A tryptophan, set in a β strand between a histidine and a glycine, is the most distinctive residue of the site examined here on 2-isopropylmalate synthase from Enterobacteriaceae. The binder was a helical miniprotein of 94 residues. All structures and effects described were predicted by computation and judged at the interface, and none was measured.

Target sequence, possibly a single domain of the enzyme: MARIKTAPRQLLDYRTESQADGSLQLWARIQTQDGVITLQGKGNGLLSAAADAIKSRFALTLSIEDYHEHTLGRHSESRSAAYIRCIFRQGASHWGTGIDNDVSRASLQALLNALPVG

Starting binder: QNLRDRIVDALRRFFASNPDFSPPMQEAIEEMAENNPFYALQQLYALLTGEEDAEEFISLIRSVLSEEEGDEEELEELEELLEELERELRRRRR

Backbone model:
């Protein structure tokens, strides 16, 4: 019996709240192989808040080096694709991709997929 | 050469045959494949909107399988992935 591999970290949902100082607070629930975890972070925008949350939760150094996005599909069924390259400790870099109807969800998934797996 | 390396090589050949894909897309997929080749195949398939590109991609996976070299469990997983992708391609045409 064979199974199709899944993402090691799958975004379940998220929400944000704008702060009076213009910053953004993020809460996200992530499915991992060990169960569901919650991330929270703060930043100047969605990805910076997510990066903050990831750095705190996983004790990582992380910077976003490249970000690209575009639509997929040809009709009202369009989805978004996002590609994020992150730089980690010792200069290691990784790309991640994400696909979702919502570009914000696609971007968050791309960021999760850029994280080291092992 | 193990199955994972053969998948990475196949992806590089696919992109060489399809130079219109953006460099960030190619780089992201190829790098992802080094860590999780089966997930990378799924991600690339989802990014392919053209029928010809999707058929070429499936044909490439089929050719990797036809060499029948590599760990038997991994070959079975690739076969299952191929069958799922073929079902998805038929569904997309509807």
């Amino acid at each position: 019996m064979a199974r199709i591999k899944t993402a090691p970290r799958q975004l379940l949902d998220y929400r944000t709240e704008s702060q009076a100082d213009g910053s953004l607070q993020l809460w996200a629930r992530i499915q991992t192989q060990d169960g569901v975890i919650t991330l929270q972070g703060k930043g100047n925008g969605l990805l910076s808040a997510a990066a903050d949350a990831i750095k705190s939760r996983f004790a990582l150094t992380l910077s976003i080096e490249d970000y690209h996005e575009h639509t997929l599909g040809r009709h009202s069924e369009s989805r978004s694709a996002a590609y994020i390259r992150c730089i980690f400790r010792q200069g290691a870099s990784h790309w991640g991709t994400g696909i979702d109807n919502d570009v914000s969800r696609a971007s968050l998934q791309a960021l999760l997929n850029a994280l080291p797996v092992g | 050469q193990n199955l994972r390396d053969r998948i990475v090589d196949a992806l590089r050949r696919f992109f060489a045959s399809n130079p219109d894909f953006s460099p960030p897309m190619q780089e992201a997929i190829e790098e992802m494949a080094e860590n999780n080749p089966f997930y990378a195949l799924q991600q690339l398939y989802a990014l392919l909107t053209g029928e010809e590109d999707a058929e070429e991609f499936i044909s490439l996976i089929r050719s990797v399988l036809s060499e029948e070299e590599g760990d038997e469990e991994e070959l079975e997983e690739l076969e299952e992935l191929l069958e799922e992708l073929e079902r998805e391609l038929r569904r997309r045409r509807r």

Each trial made substitutions in the parent sequence, meaning the best binder up to that point. The starting binder could not be placed on the target with confidence.

Trial 1 made Q42E in helix 3, where the glutamine had no assignable contacts. With Q42E, the binder was predicted to bind about as before, and the parent sequence stayed. The variant had no reliable placement either, so little could be learned about the added charge.

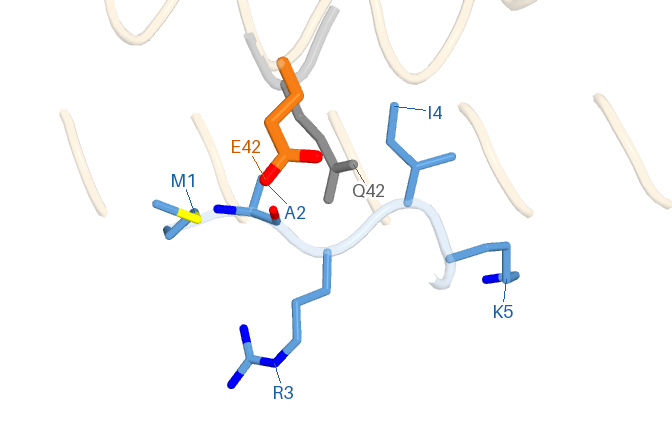
Q42E with target residues M1 to K5; in the close-ups the old side chain is gray, the new one orange and the target's residues blue. In every panel, a dashed line is a polar contact in that particular model; some don't hold up in repeat predictions, and the text doesn't count them.

Trial 2 combined E31A/N35P in helix 2 with E76D/E84D in helix 5, again at positions without known partners. The set likely disfavored complex formation and was dropped. No dependable binding mode emerged. Proline within a helix removes a backbone hydrogen bond, and aspartate supports helices less well than glutamate, so a weakened fold was one possible cause.

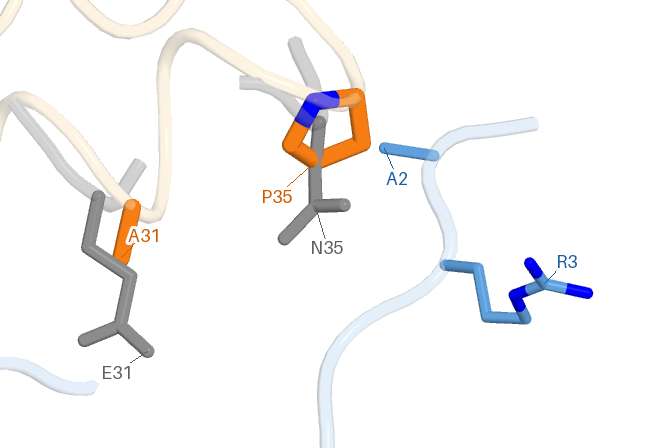
E31A/N35P with target A2 and R3, the old binder laid onto the new pose.

Trial 3 made A46L/T49E, in helix 3 and the following loop, where neither old residue had a defined contact. Following A46L/T49E, the target was predicted to be bound better, and the variant became the parent sequence. A definite pose appeared. L46 lay against target I99, while E49 rested on target L72 and hydrogen-bonded to the backbone of target G73 and, through its own backbone, to target R74. Greater hydrophobic reach beside a polar anchor probably helped, though the two effects were not separated.

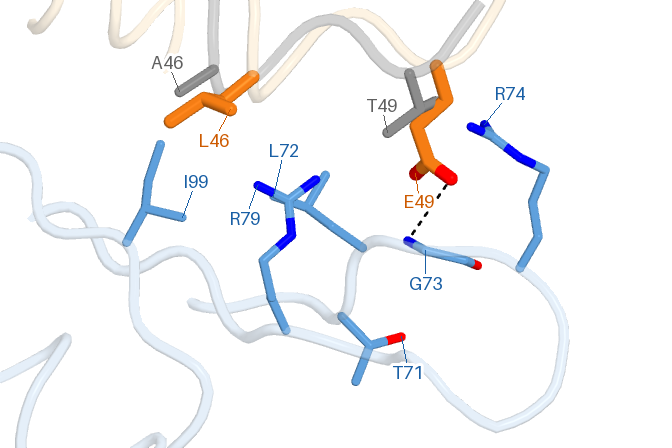
A46L/T49E with target L72, G73, R74, R79 and I99.

Trial 4 made P24I/M32E in helix 2. P24 had touched target H68 and W95, the tryptophan of the site, and M32 had lain on target T97. As far as predicted binding went, P24I/M32E was beneficial, and both were carried forward. I24 kept the proline's partners and added target Y83, plausibly filling this aromatic patch more fully. E32 only grazed target T97 and N113. Elsewhere, binder Q43 bonded to the backbone of target T97 and binder L81 met target I4, while the bond to target R74 was lost.

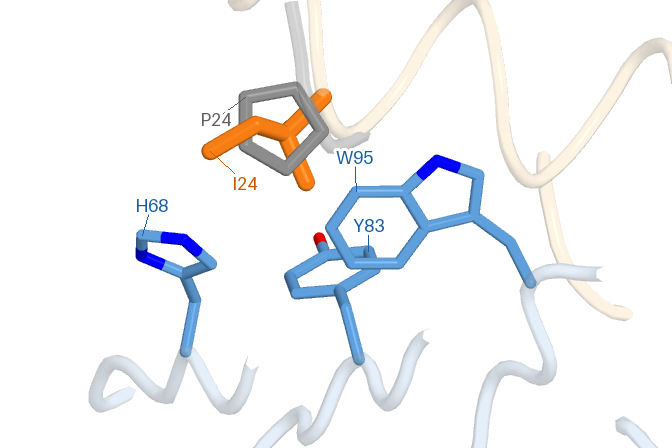
P24I with target H68, Y83 and W95.

Trial 5 made E31S in helix 2, where the glutamate had lain against target W95 and hydrogen-bonded to its backbone. In the E31S variant, modelled recognition of the target was far better, and it became the parent sequence. Serine made the same contacts, and binder Y39 newly touched target K5, which hardly explained so large a gain. A short polar side chain may have reached the strand's backbone with less crowding and less loss of flexibility.

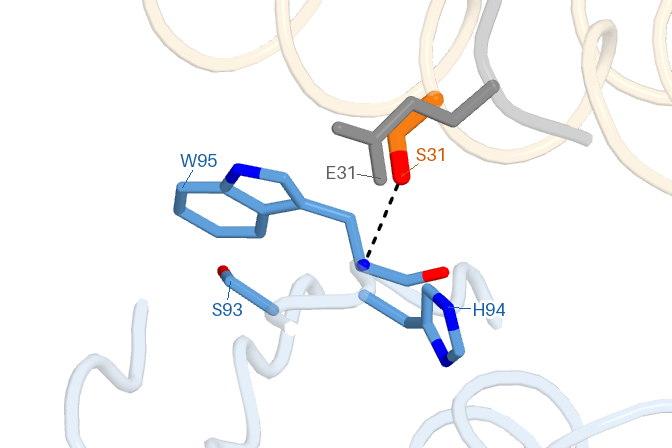
E31S with target S93, H94 and W95.

Trial 6 made I29F in helix 2, at a residue that had only brushed target T97. With I29F, the binder was expected to bind less avidly, so isoleucine stayed. The phenylalanine did settle against target Y83 and T97, but binder Y39 lost target K5 and T6, and binder Q42 lost its bond to the K5 backbone. The ring may have shifted the binder, buying local contact at the expense of the target's N-terminal loop.

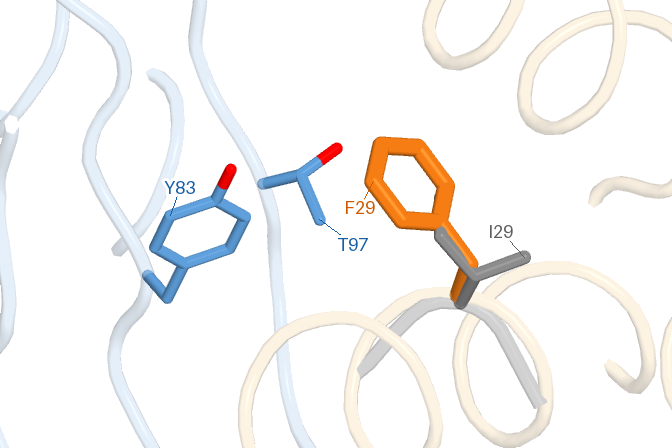
I29F with target Y83 and T97.

Trial 7 made E88R in helix 5, where the glutamate had touched target M1. E88R likely left complex formation unaffected and was not kept. The arginine found no lasting partner, which suggested that this contact with the very end of the target was worth little.

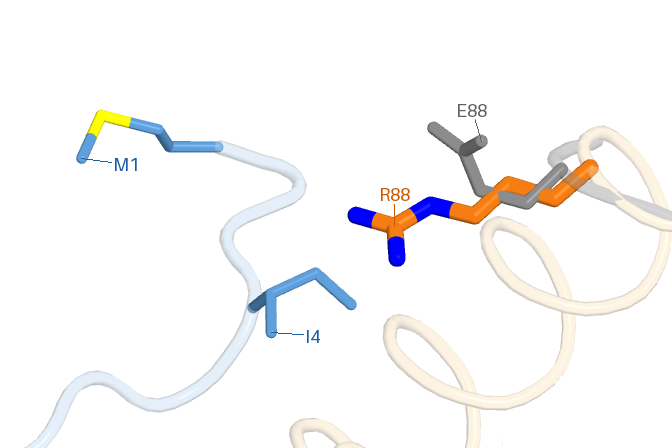
E88R with target M1 and I4.

Trial 8 made M25E/Y39V. M25, in helix 2, had rested on target Y83. Y39, in helix 3, had covered target K5, T6, A7 and N113 and hydrogen-bonded to N113. Following M25E/Y39V, the target was predicted to be bound far worse, and the pair was discarded. E25 stayed on Y83 and bonded to target H70, while V39 retained only N113. Binder N35 gained backbone bonds to target L115 and V117, but binder Q42 lost target K5 and binder L47 lost Y83. A carboxylate against an aromatic surface may have been costly to desolvate, although the missing tyrosine could also have contributed.

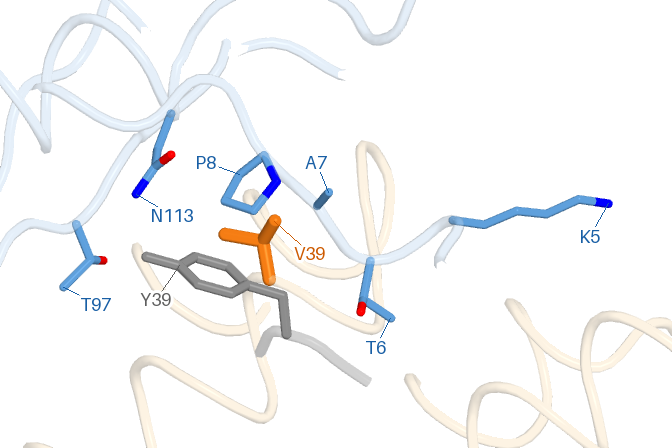
Y39V with target K5, T6, A7, P8, T97 and N113.

Trial 9 paired the same helix 3 substitution with one in helix 2, giving E32Q/Y39V. In the parent sequence, E32 lay over target G96 and T97 and bonded to both the backbone and side chain of T97. For predicted binding, E32Q/Y39V was detrimental, and it was set aside. Q32 turned to the backbone of target N113, and V39 touched only target A7. Binder Q43 exchanged its hydrogen bonds to T97 for packing, and binder Q42 again lost target K5. The combined loss of polar contacts probably mattered more than either substitution alone.

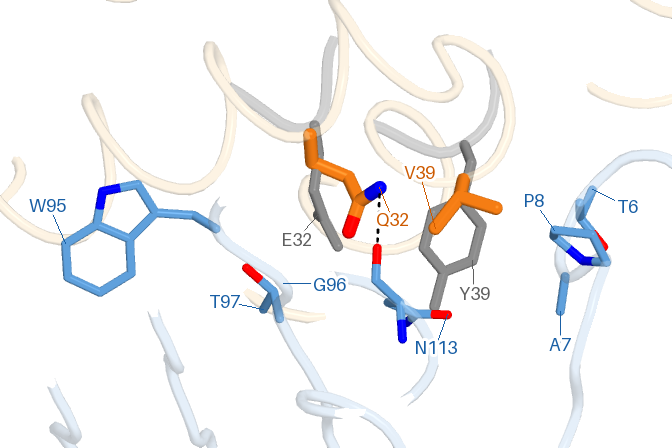
E32Q/Y39V with target T6, A7, G96, T97 and N113.

Trial 10 made M25E/S31D/Y39V/R94Q. M25 had touched target Y83, S31 target W95, and Y39 the N-terminal loop and target N113, while the binder's terminal R94 had no regular partner. In this variant, computed recognition was far poorer, and the parent sequence remained. E25 bonded to Y83, D31 kept the serine's contacts, V39 held only N113, and Q94 stayed free. Binder I24 came off W95. The outcome echoed trial 8, pointing toward the shared M25E/Y39V pair.

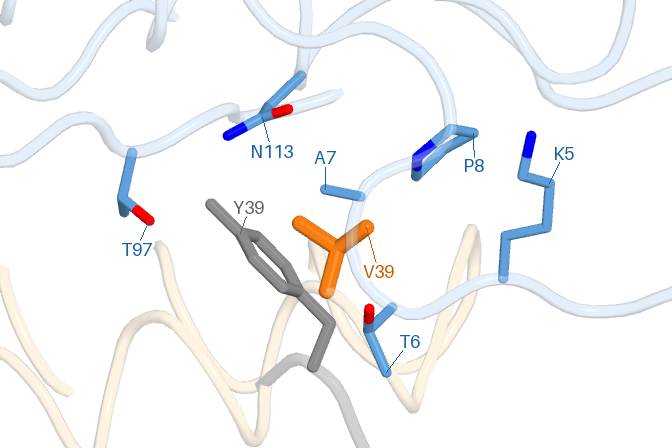
Y39V with target K5, T6, A7, P8, T97 and N113.

Trial 11 made L47M in helix 3, where leucine had fitted against target L72, Y83 and I99. With L47M, the binder was predicted to bind much as before, and leucine was retained. Methionine kept Y83 and I99 and traded L72 for target T97. This hydrophobic patch apparently accepted either shape of a similarly sized nonpolar side chain.

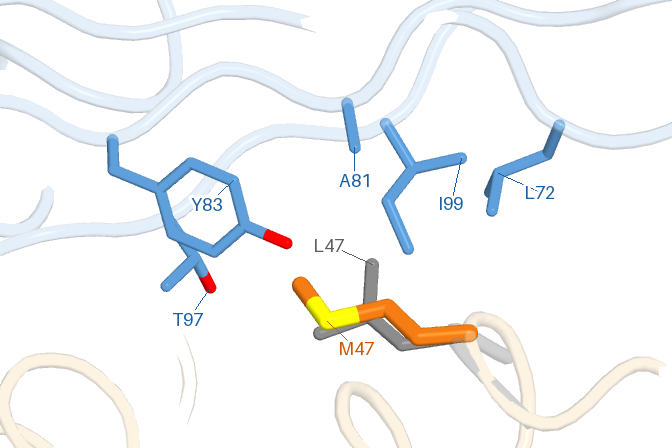
L47M with target L72, A81, Y83, T97 and I99.

Trial 12 made M25D/A28V/L46Q/R91I. In helix 2, M25 had touched target Y83, and A28 both Y83 and W95. L46 had contacted target M1 and I99, and R91 in helix 5 had skimmed M1. The set likely disfavored complex formation strongly and was rejected. D25 bonded to target H70 and Y83, V28 kept the alanine's partners, Q46 remained on I99 with a backbone bond to target R79, and I91 made no stable contact. Binder E27 lost W95, and binder S31 lost its bond to the W95 backbone. Crowding by valine, an acid at 25 and a polar residue at 46 were all plausible causes.

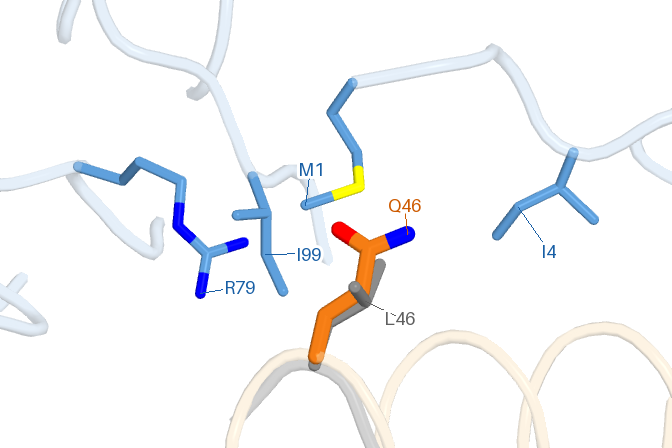
L46Q with target M1, I4, R79 and I99.

Trial 13 made E32G/L47A/L85M/R91L. E32 had held target G96 and T97, and L47 had covered target L72, Y83 and I99. In helix 5, L85 and R91 had only grazed target I4 and M1, respectively. Following these substitutions, the target was expected to be bound far worse, and none was kept. The binder could no longer be placed reliably. Truncating two central side chains, with a glycine also loosening helix 2, seemed a likelier cause than the peripheral changes.

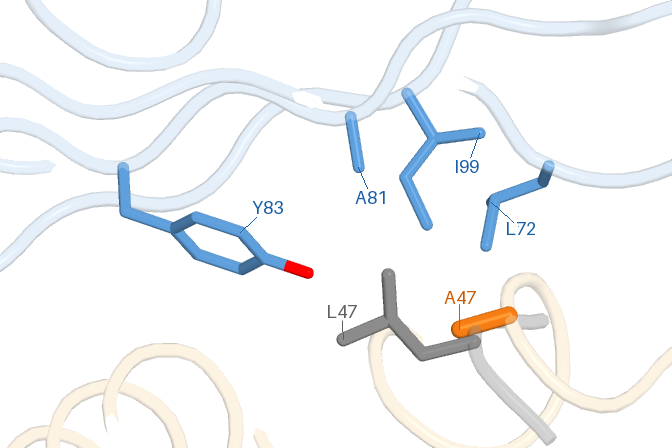
L47A with target L72, A81, Y83 and I99.

Trial 14 made Y39V/Q42E/Q43N/I61L. In helix 3, Y39 had spanned target K5 to A7 and N113, Q42 had touched target I4 and K5 and bonded to the K5 backbone, and Q43 had bonded to target T97. I61, in helix 4, had no steady partner. As far as modelled binding went, the set was beneficial, and it became the parent sequence. V39 lay on target T6 and A7, E42 bonded to the backbone and side chain of T6, and binder F38 joined them on T6. N43 bonded to the T97 backbone and packed against T97 and target I99, while L61 remained uninvolved. Binder N35 and L46 gained bonds to target L115 and R79, respectively, and binder E77 lost a salt bridge to K5. Y39V had previously appeared only in poorer variants, so it may have needed neighbors able to refasten the loop at T6.

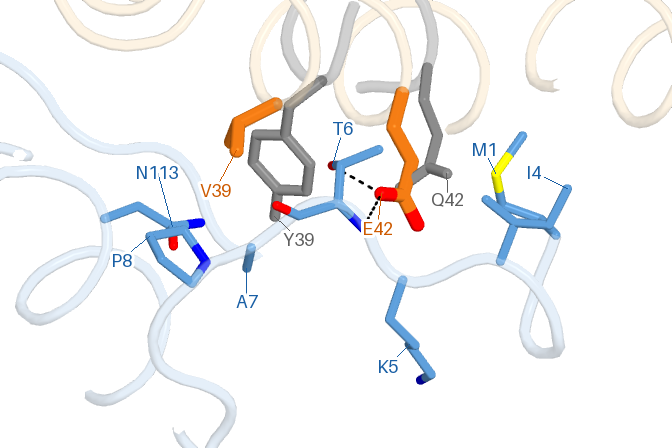
Y39V/Q42E with target I4, K5, T6, A7 and N113.

Trial 15 made E32A/Y45N/L46T/E49D. E32 had held target G96 and T97, L46 target I99 and R79, and E49 target L72 and G73, while Y45 in helix 3 had no persistent contact. In this variant, predicted recognition was far poorer, and it was abandoned. No trustworthy pose remained. Shortening several contacting side chains at once probably removed too much, including the pair introduced when a pose first appeared.

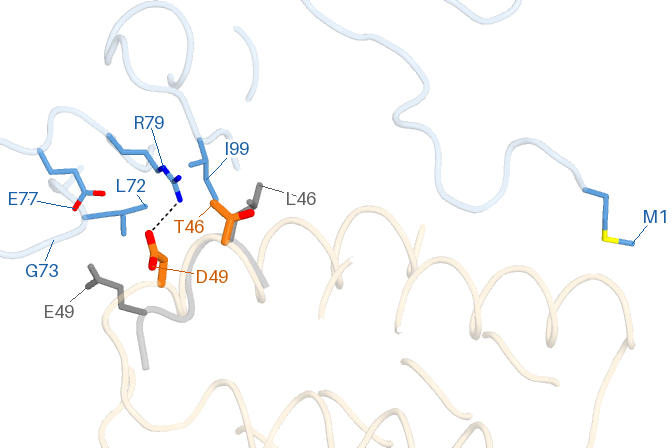
L46T/E49D with target L72, G73, R79 and I99.

Trial 16 made E77R in helix 5, where the glutamate no longer had a steady partner. With E77R, the binder was computed to bind about as before, and the parent sequence stood. Arginine merely brushed target T6, so charge seemed unimportant at this edge.

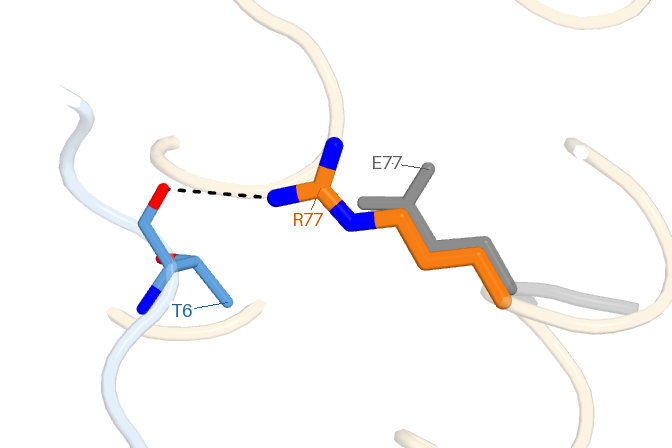
E77R with target T6.

Trial 17 made E32Q/E77R, changing the helix 2 glutamate bonded to target T97 along with the unengaged E77. The pair likely left complex formation unaffected and was not adopted. R77 again skimmed target T6, while Q32 moved onto target N113 and bonded to its backbone. Since E77R alone had been neutral, glutamine appeared to be an acceptable replacement at 32 in this background.

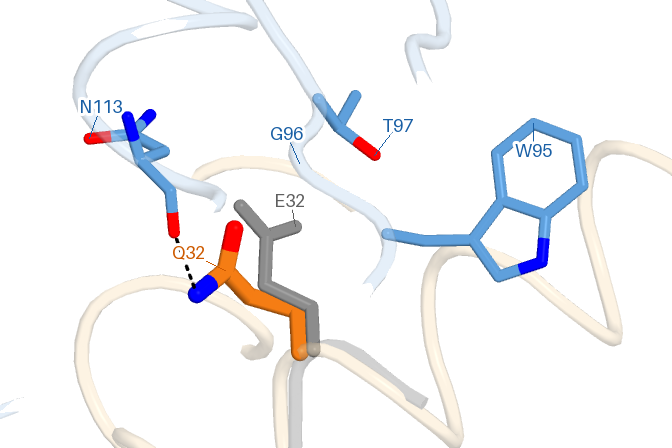
E32Q with target W95, G96, T97 and N113.

Trial 18 made S31D/E32Q/L41I/L85M. S31 had engaged target W95 and E32 target G96 and T97, whereas L41 in helix 3 and L85 in helix 5 had no regular contacts. Following these substitutions, the target was predicted to be bound about as well as by the parent sequence, which was kept. D31 preserved the W95 contacts and added target H94, consistent with a short polar residue suiting this position. Q32 touched the strand and target N113 only lightly, I41 stayed free, and M85 grazed target I4.

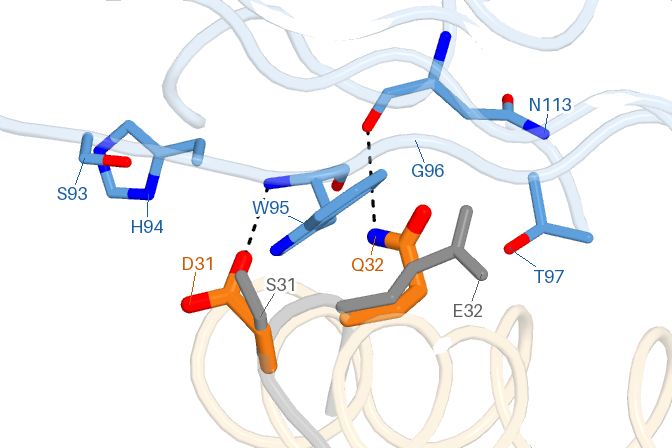
S31D/E32Q with target H94, W95, G96, T97 and N113.

Trial 19 made E80R in helix 5, where the glutamate had been in marginal contact with target I4. For predicted binding, E80R was neutral, and it was not carried forward. Arginine touched I4 just as lightly, probably lying too far out for its charge to matter.

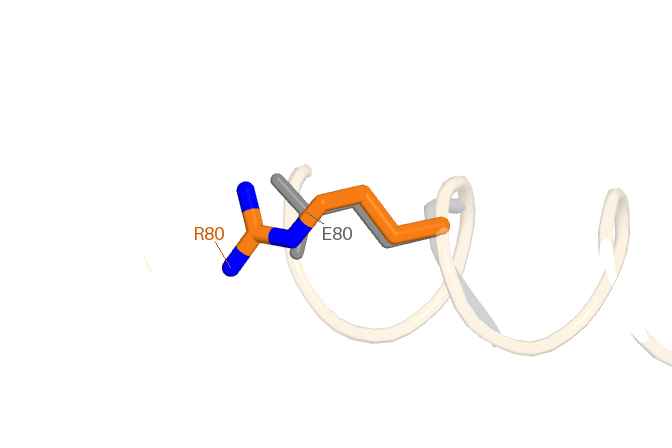
E80R, with no target residue close enough to be drawn.

The best design was the parent sequence from trial 14, carrying P24I/E31S/M32E/Y39V/Q42E/Q43N/A46L/T49E/I61L. It had a confidently modelled interface and was predicted to bind far better than the starting binder.

Final binder: QNLRDRIVDALRRFFASNPDFSPIMQEAIESEAENNPFVALENLYLLLEGEEDAEEFISLLRSVLSEEEGDEEELEELEELLEELERELRRRRR

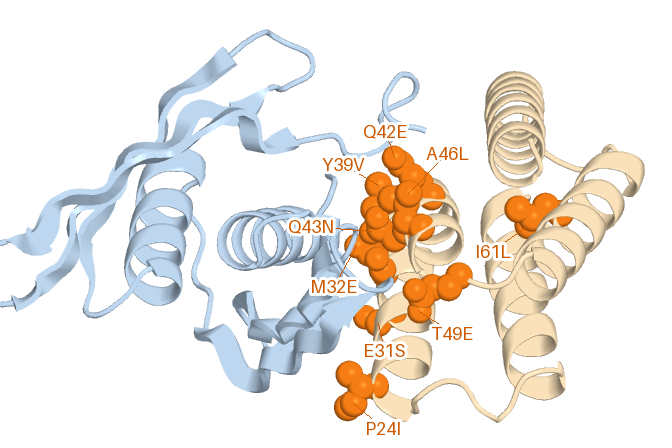
The final complex, with the target pale blue, the binder pale orange and the side chains that differ from the start as orange spheres.

The predictions favored an interface carried by binder helices 2 and 3. Against target H68, Y83 and W95, they favored nonpolar side chains at binder positions 24, 25 and 28, here isoleucine, methionine and alanine, with binder E27 hydrogen-bonding to W95. A short polar residue at 31, able to reach the W95 backbone, gave the clearest gain from a single substitution. Position 32 suited glutamate bonded to target T97, although glutamine was tolerated in the final background.

On helix 3, the models favored leucine at 46 and leucine or methionine at 47 over the patch formed by target L72, Y83 and I99, with glutamate at 49 reaching the backbone of target G73. Binder V39, E42 and N43 were favored as a group, holding target T6, A7 and T97, while binder N35 bonded to the backbone of target L115 and V117.

The predictions argued against phenylalanine at 29. They also disfavored variants with an acid at 25, with Y39V unaccompanied by the changes at 42 and 43, or with several side chains shortened among 32, 46, 47 and 49, though all of these came in combinations. Charge reversals on helix 5 brought no predicted benefit.